User: How can a small helical binder grip a protein surface where aromatic and methionine side chains lie among charged ones? The target is a cupin domain-containing protein from Verrucomicrobiales.

Target sequence: MNNQQDMSAHRFTQPGEEEVEVIGGKTHLWHSKPGFTATEDLLFVRVLIQPGEGHSFHYHPNKEEIIYFISGTAEQWLEDEMRVMGPGSSLYIPKGVVHATYNRSDSPIEFIAVITPASAEGPVTVEVGERPA

Starting minibinder: MKEKEPFDPNLSEEEQFKRYKKYYIKKMGKKLKEWYEKQGKSSGFTFEEYADELAYGFFKELKKEVDDERKNQ

This is the structural model for those sequences.
Amino acid sequence: MNNQQDMSAHRFTQPGEEEVEVIGGKTHLWHSKPGFTATEDLLFVRVLIQPGEGHSFHYHPNKEEIIYFISGTAEQWLEDEMRVMGPGSSLYIPKGVVHATYNRSDSPIEFIAVITPASAEGPVTVEVGERPA
Amino acid sequence: MKEKEPFDPNLSEEEQFKRYKKYYIKKMGKKLKEWYEKQGKSSGFTFEEYADELAYGFFKELKKEVDDERKNQ
Repeated sequence: MNNQQDMSAHRFTQPGEEEVEVIGGKTHLWHSKPGFTATEDLLFVRVLIQPGEGHSFHYHPNKEEIIYFISGTAEQWLEDEMRVMGPGSSLYIPKGVVHATYNRSDSPIEFIAVITPASAEGPVTVEVGERPA
Repeated sequence: MKEKEPFDPNLSEEEQFKRYKKYYIKKMGKKLKEWYEKQGKSSGFTFEEYADELAYGFFKELKKEVDDERKNQ
């Protein structure tokens, strides 16, 4: 059975029911993605970044993204621009735009990422490293 | 509470930031230089620009908290 057939299991997600994915020093709490929900368009994930951790410069060739900060304070990059982002702030990341998020504080960061489309050709994420291209 | 000492309500926001920046740079010390070398320098910042941007960002976030606490008292 594919997940598109189990509407009750994938329409409500309570705390602790998220699909958990740990990548480096980041914890992803998926609320929507293919294989978890029946979505074709919407990725929705809560991301926790511990003090001193981050996601170095990267881009999504075929996806756009909104990040909305729930708690904590982030050093947020869009290409060569940087802003310190706190709770209630957001940014829009166009397809192919290099970005990075670093936690320079003593408290965890939590943000929501909304990403579309859910599926696209090619790699989901391309890591660039310490420098914007 | 030391991080909130610069927020004297009798001072202008600009003077509060000047005090906070001095505190922030002293507190971060080597970490600020290390972050600059890894991310700020390669992105075209001078050290002063990078330090100012970080200090100001943390200042703004902490000032919101301080102002909200005083508003509710």

Reply: It has to cover the nonpolar groups while leaving the charges water or a polar partner. All structures and binding outcomes here are computed predictions, not assay results.

Initially, binder Trp35 and Gln39 on helix 2 meet target Arg104, and Gln39, Ser43 and loop residue Phe45 touch target Trp77. On helix 3, binder Tyr50 and Leu54 cover target Glu75 and Met82.

User: What do L54A and K64M do?

Reply: The variant ranks far lower, with no reliable bound structure. Alanine probably cannot fill Leu54's space against target Glu75 and Met82, though binder Lys64, which grazes target Pro87, changes too.

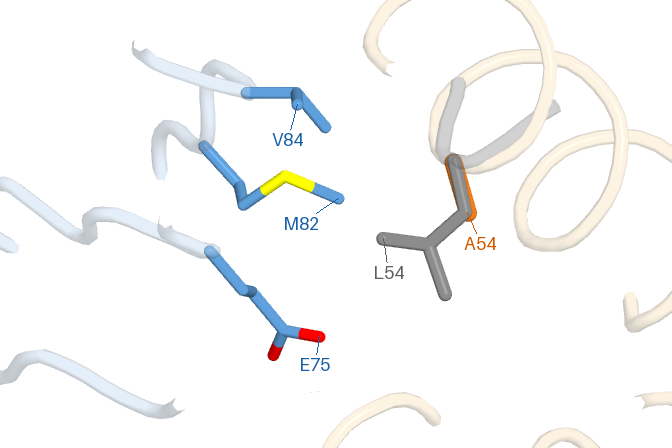
L54A overlaid on the earlier pose, with the old side chain gray, the new one orange, and target Glu75, Met82 and Val84 blue. The close-ups each come from a single predicted structure, whose polar contacts are dashed; a bond that most other predictions lack is treated as absent in the text.

User: And L54F, G57I, F58M and E61S, all on helix 3?

Reply: Predicted affinity is far lower, and the binder's placement is uncertain. Added bulk at 54 and 57 may crowd target Met82 and Val84, while F58M removes a ring from target Thr73, Arg104 and Ser105.

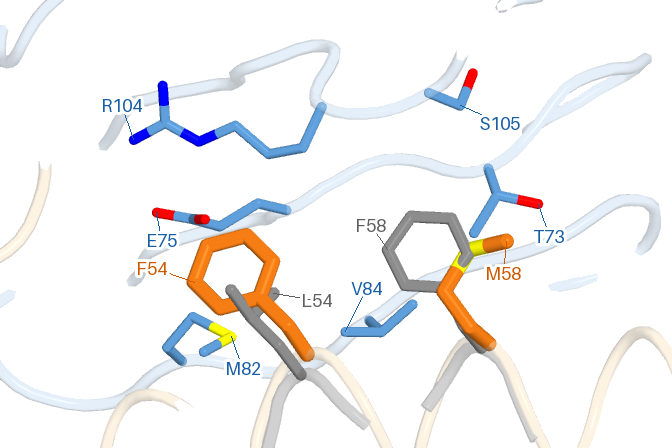
L54F and F58M overlaid on the earlier pose, near target Thr73, Met82 and Arg104.

User: What about E53L with E61Q?

Reply: This pair is far inferior by the score and yields no dependable pose. Binder Glu53 only brushes target Met82 and Val84, and Glu61 rests on target Gly86, so these contacts hardly explain the drop.

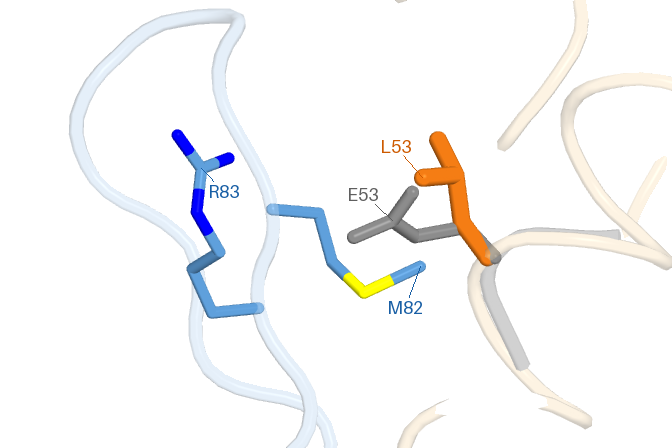
E53L overlaid on the earlier pose, beside target Met82 and Arg83.

User: How do G29Y, W35F, Q39K and G57K fare?

Reply: The variant is predicted to bind far more weakly, without a clear pose. Disturbing Trp35's packing and Gln39's hydrogen bond, both on target Arg104, could contribute, but neither mutation is isolated.

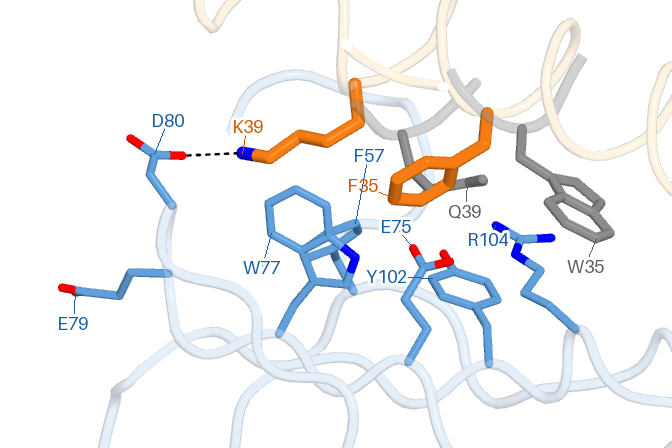
Q39K and W35F near target Trp77, Tyr102 and Arg104.

User: What happens with Y50F and E53I?

Reply: They rank far lower, and no trustworthy complex emerges. Phenylalanine lacks the hydroxyl through which binder Tyr50 hydrogen-bonds to target Glu75. That may leave a covered carboxylate unsatisfied, although E53I could also matter.

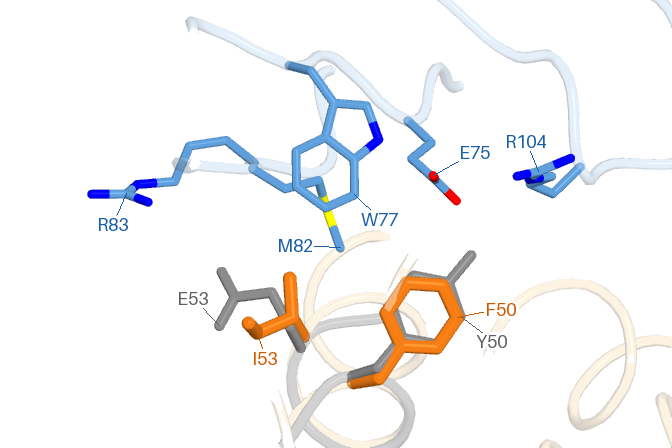
Y50F and E53I overlaid on the earlier pose, near target Glu75 and Met82.

User: And W35E, S42R, S43W and K64H?

Reply: Predicted affinity is much lower, with the new contacts unresolved. Binder Ser42 lies against target Arg131, so arginine there might be repelled, and W35E takes the indole away from target Arg104.

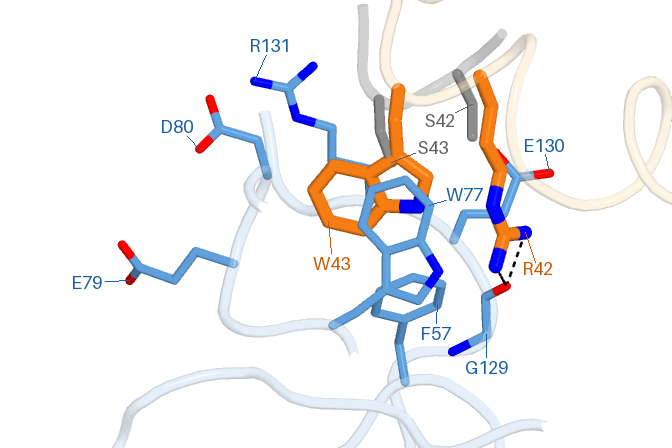
S43W and S42R near target Trp77, Asp80 and Arg131.

User: What of W35Y, S43R, Y50H and K64W?

Reply: This trial ranks far lower and gives no reliable pose, so the start remains the best design so far. Smaller rings at 35 and 50 may fail to reproduce the contacts with target Arg104 and Glu75.

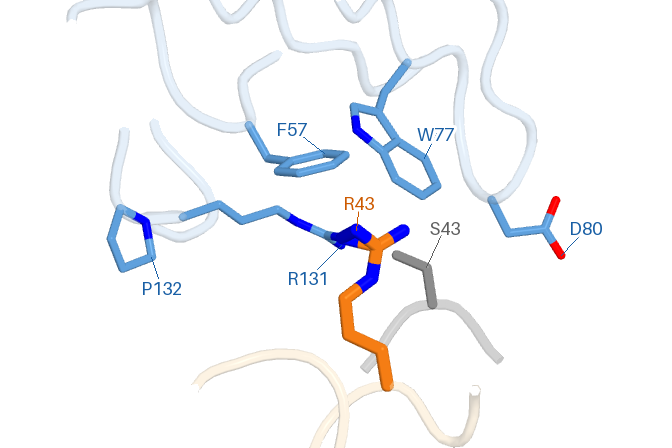
S43R near target Trp77, Asp80 and Arg131.

User: How about Q39T with E53K?

Reply: The modelled interface improves, and both mutations carry forward. Binder Thr39 keeps glutamine's contacts with target Trp77 and Tyr102, adds Phe57, and hydrogen-bonds to Glu75 instead of Arg104. Its methyl and hydroxyl seem suited to aromatic rings beside an acid. Binder Lys53 settles against target Met82, despite the like charge of Arg83 nearby. Either mutation could supply the gain.

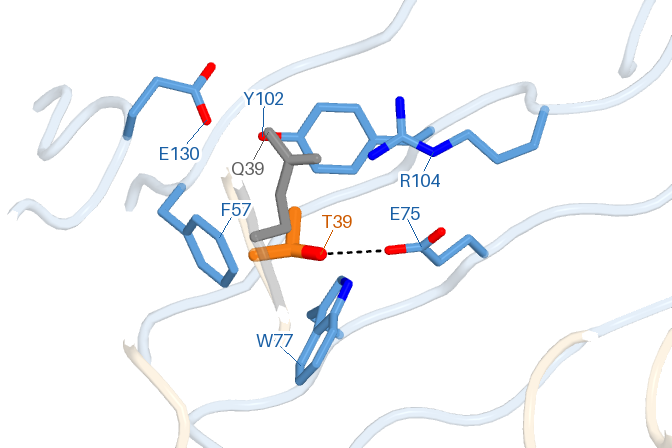
Q39T among target Phe57, Glu75, Trp77 and Tyr102.

User: From that design, what do W35E, T39W, S42W and Y50K do?

Reply: The result is far inferior by the score, with no credible placement. Binder Thr39 and Tyr50 both lose the hydroxyls that bond to target Glu75, and tryptophan may be too large at 39.

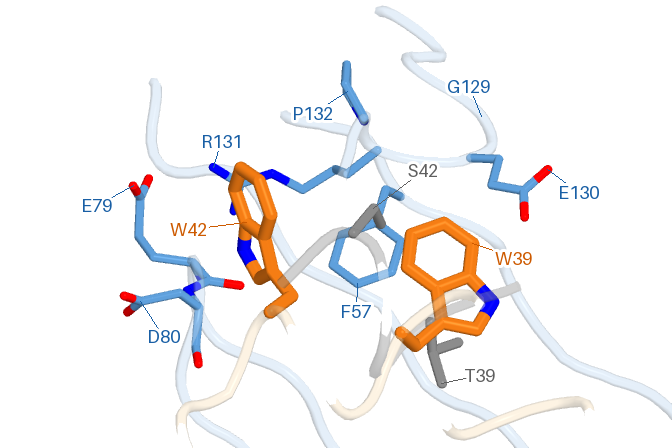
T39W and S42W near target Phe57, Asp80 and Arg131.

User: And W35N, Y50N, L54N and K64L?

Reply: Binding is predicted to be far weaker, and the pose is undetermined. Small, polar asparagines probably cannot replace the broad surfaces covering target Arg104, Trp77 and Met82.

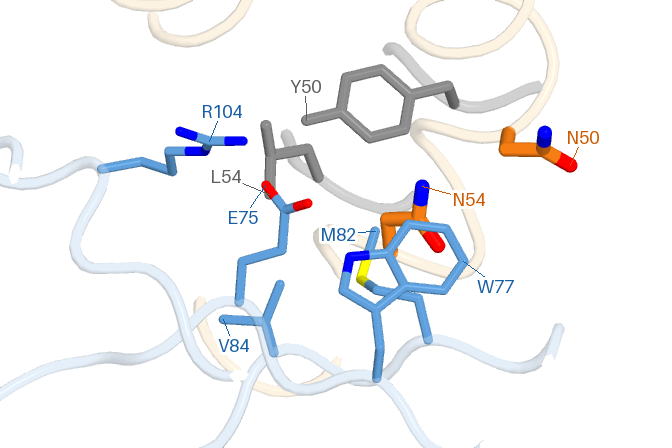
Y50N and L54N overlaid on the earlier pose, near target Glu75, Trp77 and Met82.

User: What follows from S42F, K53V, F58M and E61I?

Reply: The modelled interface deteriorates. Binder Met58 and Ile61 keep their predecessors' partners and Phe42 leans on target Arg131, but Val53 scarcely reaches target Met82. Elsewhere, binder Thr39, Ser43 and Phe45 lose packing against target Phe57, Asp80 and Trp77, respectively. New contacts around target Arg104 and Asp106 apparently do not compensate.

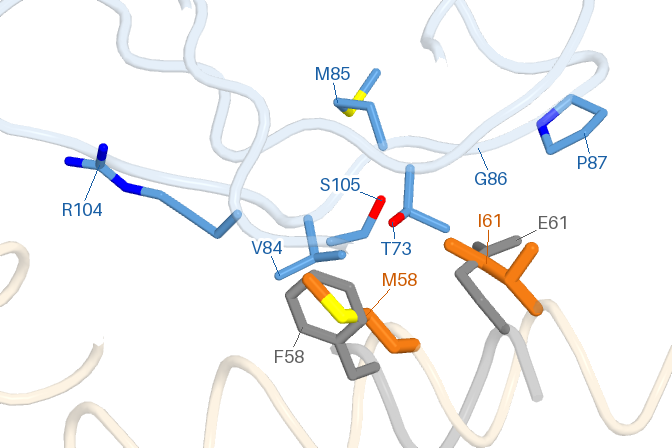
F58M and E61I near target Thr73, Gly86 and Arg104.

User: What about K18E, T39K, F45L and G57K?

Reply: They rank far lower, leaving no convincing pose. Lysine may fit poorly in Thr39's aromatic niche, and F45L removes a ring from target Trp77. Both trials with Lys39 also carry G57K, so their effects are entangled.

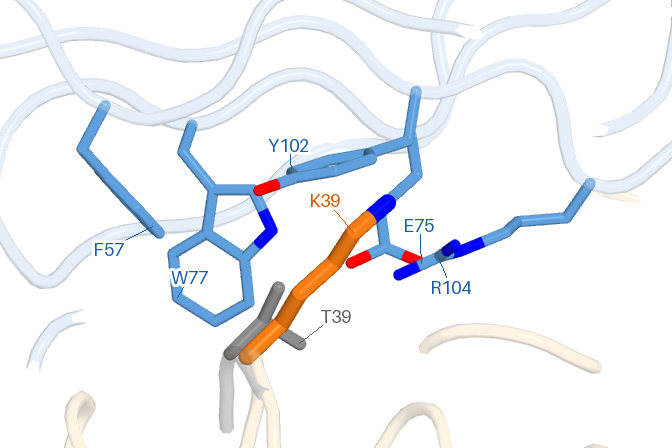
T39K overlaid on the earlier pose, among target Phe57, Glu75, Trp77 and Tyr102.

User: And K38M, S43K, F45W and L62A?

Reply: This variant is predicted to bind more tightly and becomes the best design so far. Binder Met38 lies against target Tyr102 and Arg131, where lysine made only glancing contacts. Lys43 keeps target Trp77 and Asp80 and reaches Phe57 and Glu79, giving up serine's hydrogen bond to Arg131.

In the binder loop, Trp45 extends beyond target Trp77 to Glu81 and Met82. It also hydrogen-bonds to the Asp80 backbone, presumably through the indole NH that phenylalanine lacks. Position 62 has no steady target contact before or after. The combined gains seem to outweigh lost packing of binder Leu54 on target Met82 and binder Glu61 on target Gly86.

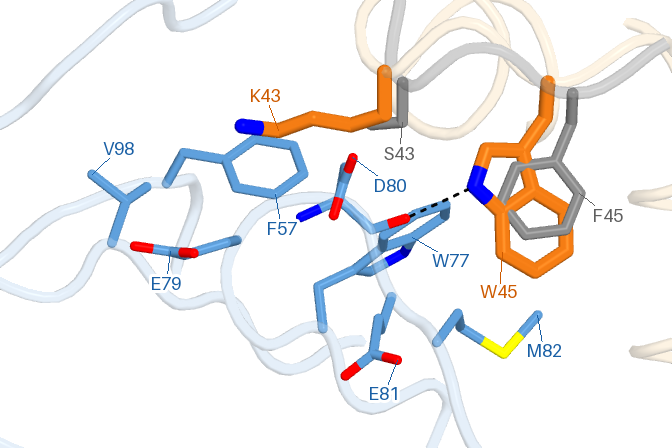
S43K and F45W near target Phe57, Trp77, Asp80 and Met82.

User: Building on that, what do M38I and E61I do?

Reply: Predicted affinity is lower. Binder Ile38 keeps target Tyr102 but loses Arg131, perhaps because it is shorter than methionine. Ile61 gains packing on target Thr73, and binder Leu54 regains target Met82, yet E61I may still share responsibility.

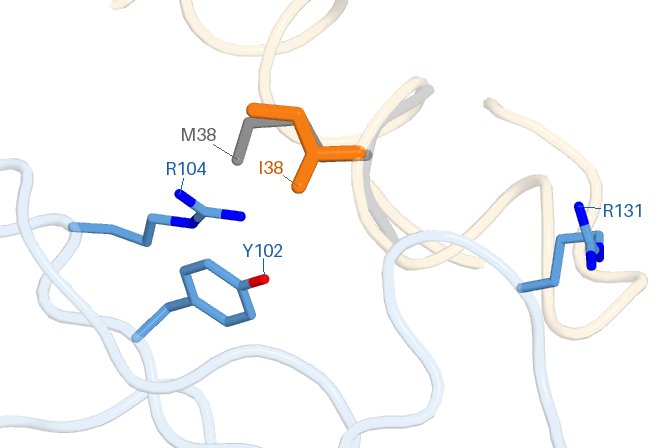
M38I beside target Tyr102, Arg104 and Arg131.

User: How do M38K, W45M, K53N and E61I compare?

Reply: The modelled interface deteriorates sharply. Binder Lys38 loses target Tyr102, Met45 retains only target Trp77, and Asn53 merely skims target Met82 and Val84. Position 61 stays peripheral. Lost packing and the missing bond to target Asp80's backbone plausibly add up.

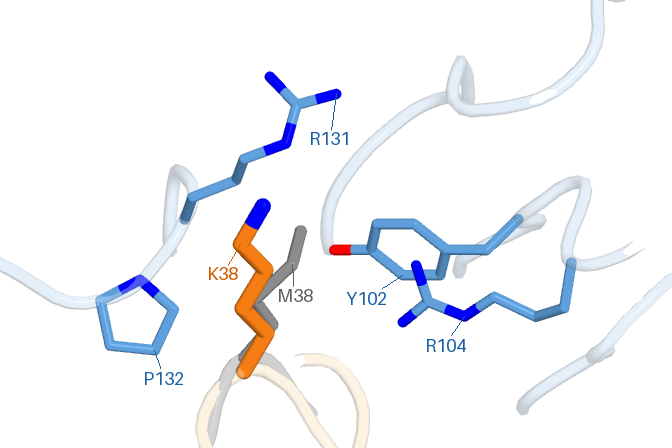
M38K near target Tyr102, Arg104 and Arg131.

User: And W35D, E37T, K43R and L54I?

Reply: The variant ranks far lower. That is despite new salt bridges from binder Asp35 to target Arg104 and from binder Arg43 to target Asp80. Ile54 touches target Glu75 and Met82, while Thr37 makes no steady contact. The contacts do not explain the loss, though exposed ion pairs may be poor substitutes for an indole lying against arginine.

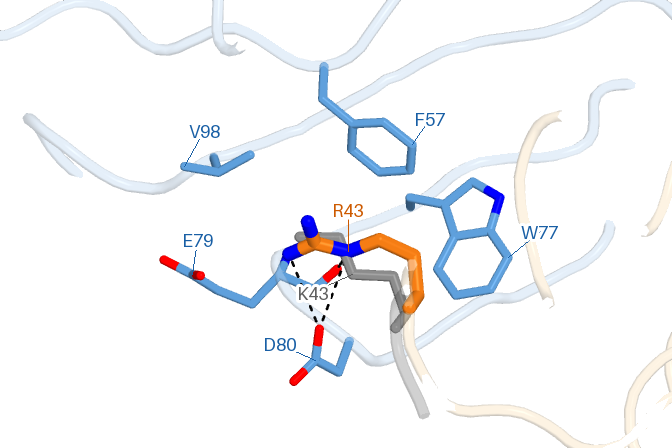
K43R near target Phe57, Trp77, Glu79 and Asp80.

User: Which design is best overall?

Reply: The one carrying K38M, Q39T, S43K, F45W, E53K and L62A. It ranks far higher than the start, and its interface is predicted with confidence.

Final sequence: MKEKEPFDPNLSEEEQFKRYKKYYIKKMGKKLKEWYEMTGKSKGWTFEEYADKLAYGFFKEAKKEVDDERKNQ

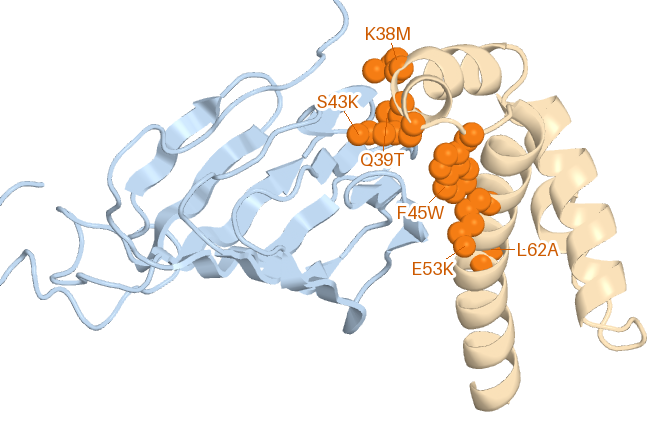
The final complex, with the target pale blue, the binder pale orange and the mutated side chains as orange spheres.

User: What does this target want from a binder?

Reply: The predictions favor covering target Phe57, Trp77, Tyr102 and Met82 while giving Glu75 hydrogen-bond partners. On binder helix 2, that means a large aromatic at 35, flexible nonpolar methionine at 38, compact threonine at 39, and lysine at 43 reaching toward the target's acidic loop. The binder's own loop is well served by Trp45, which combines broad packing with a backbone hydrogen bond. On helix 3, Tyr50 supplies a ring and a hydroxyl, supported by Lys53's long chain and nonpolar Leu54 and Phe58.

The predictions disfavor variants that replace Trp35 or Tyr50, put lysine or tryptophan at 39, shrink 45, or trade packing for extra salt bridges. Because every trial combines mutations, these preferences are inferences about individual positions.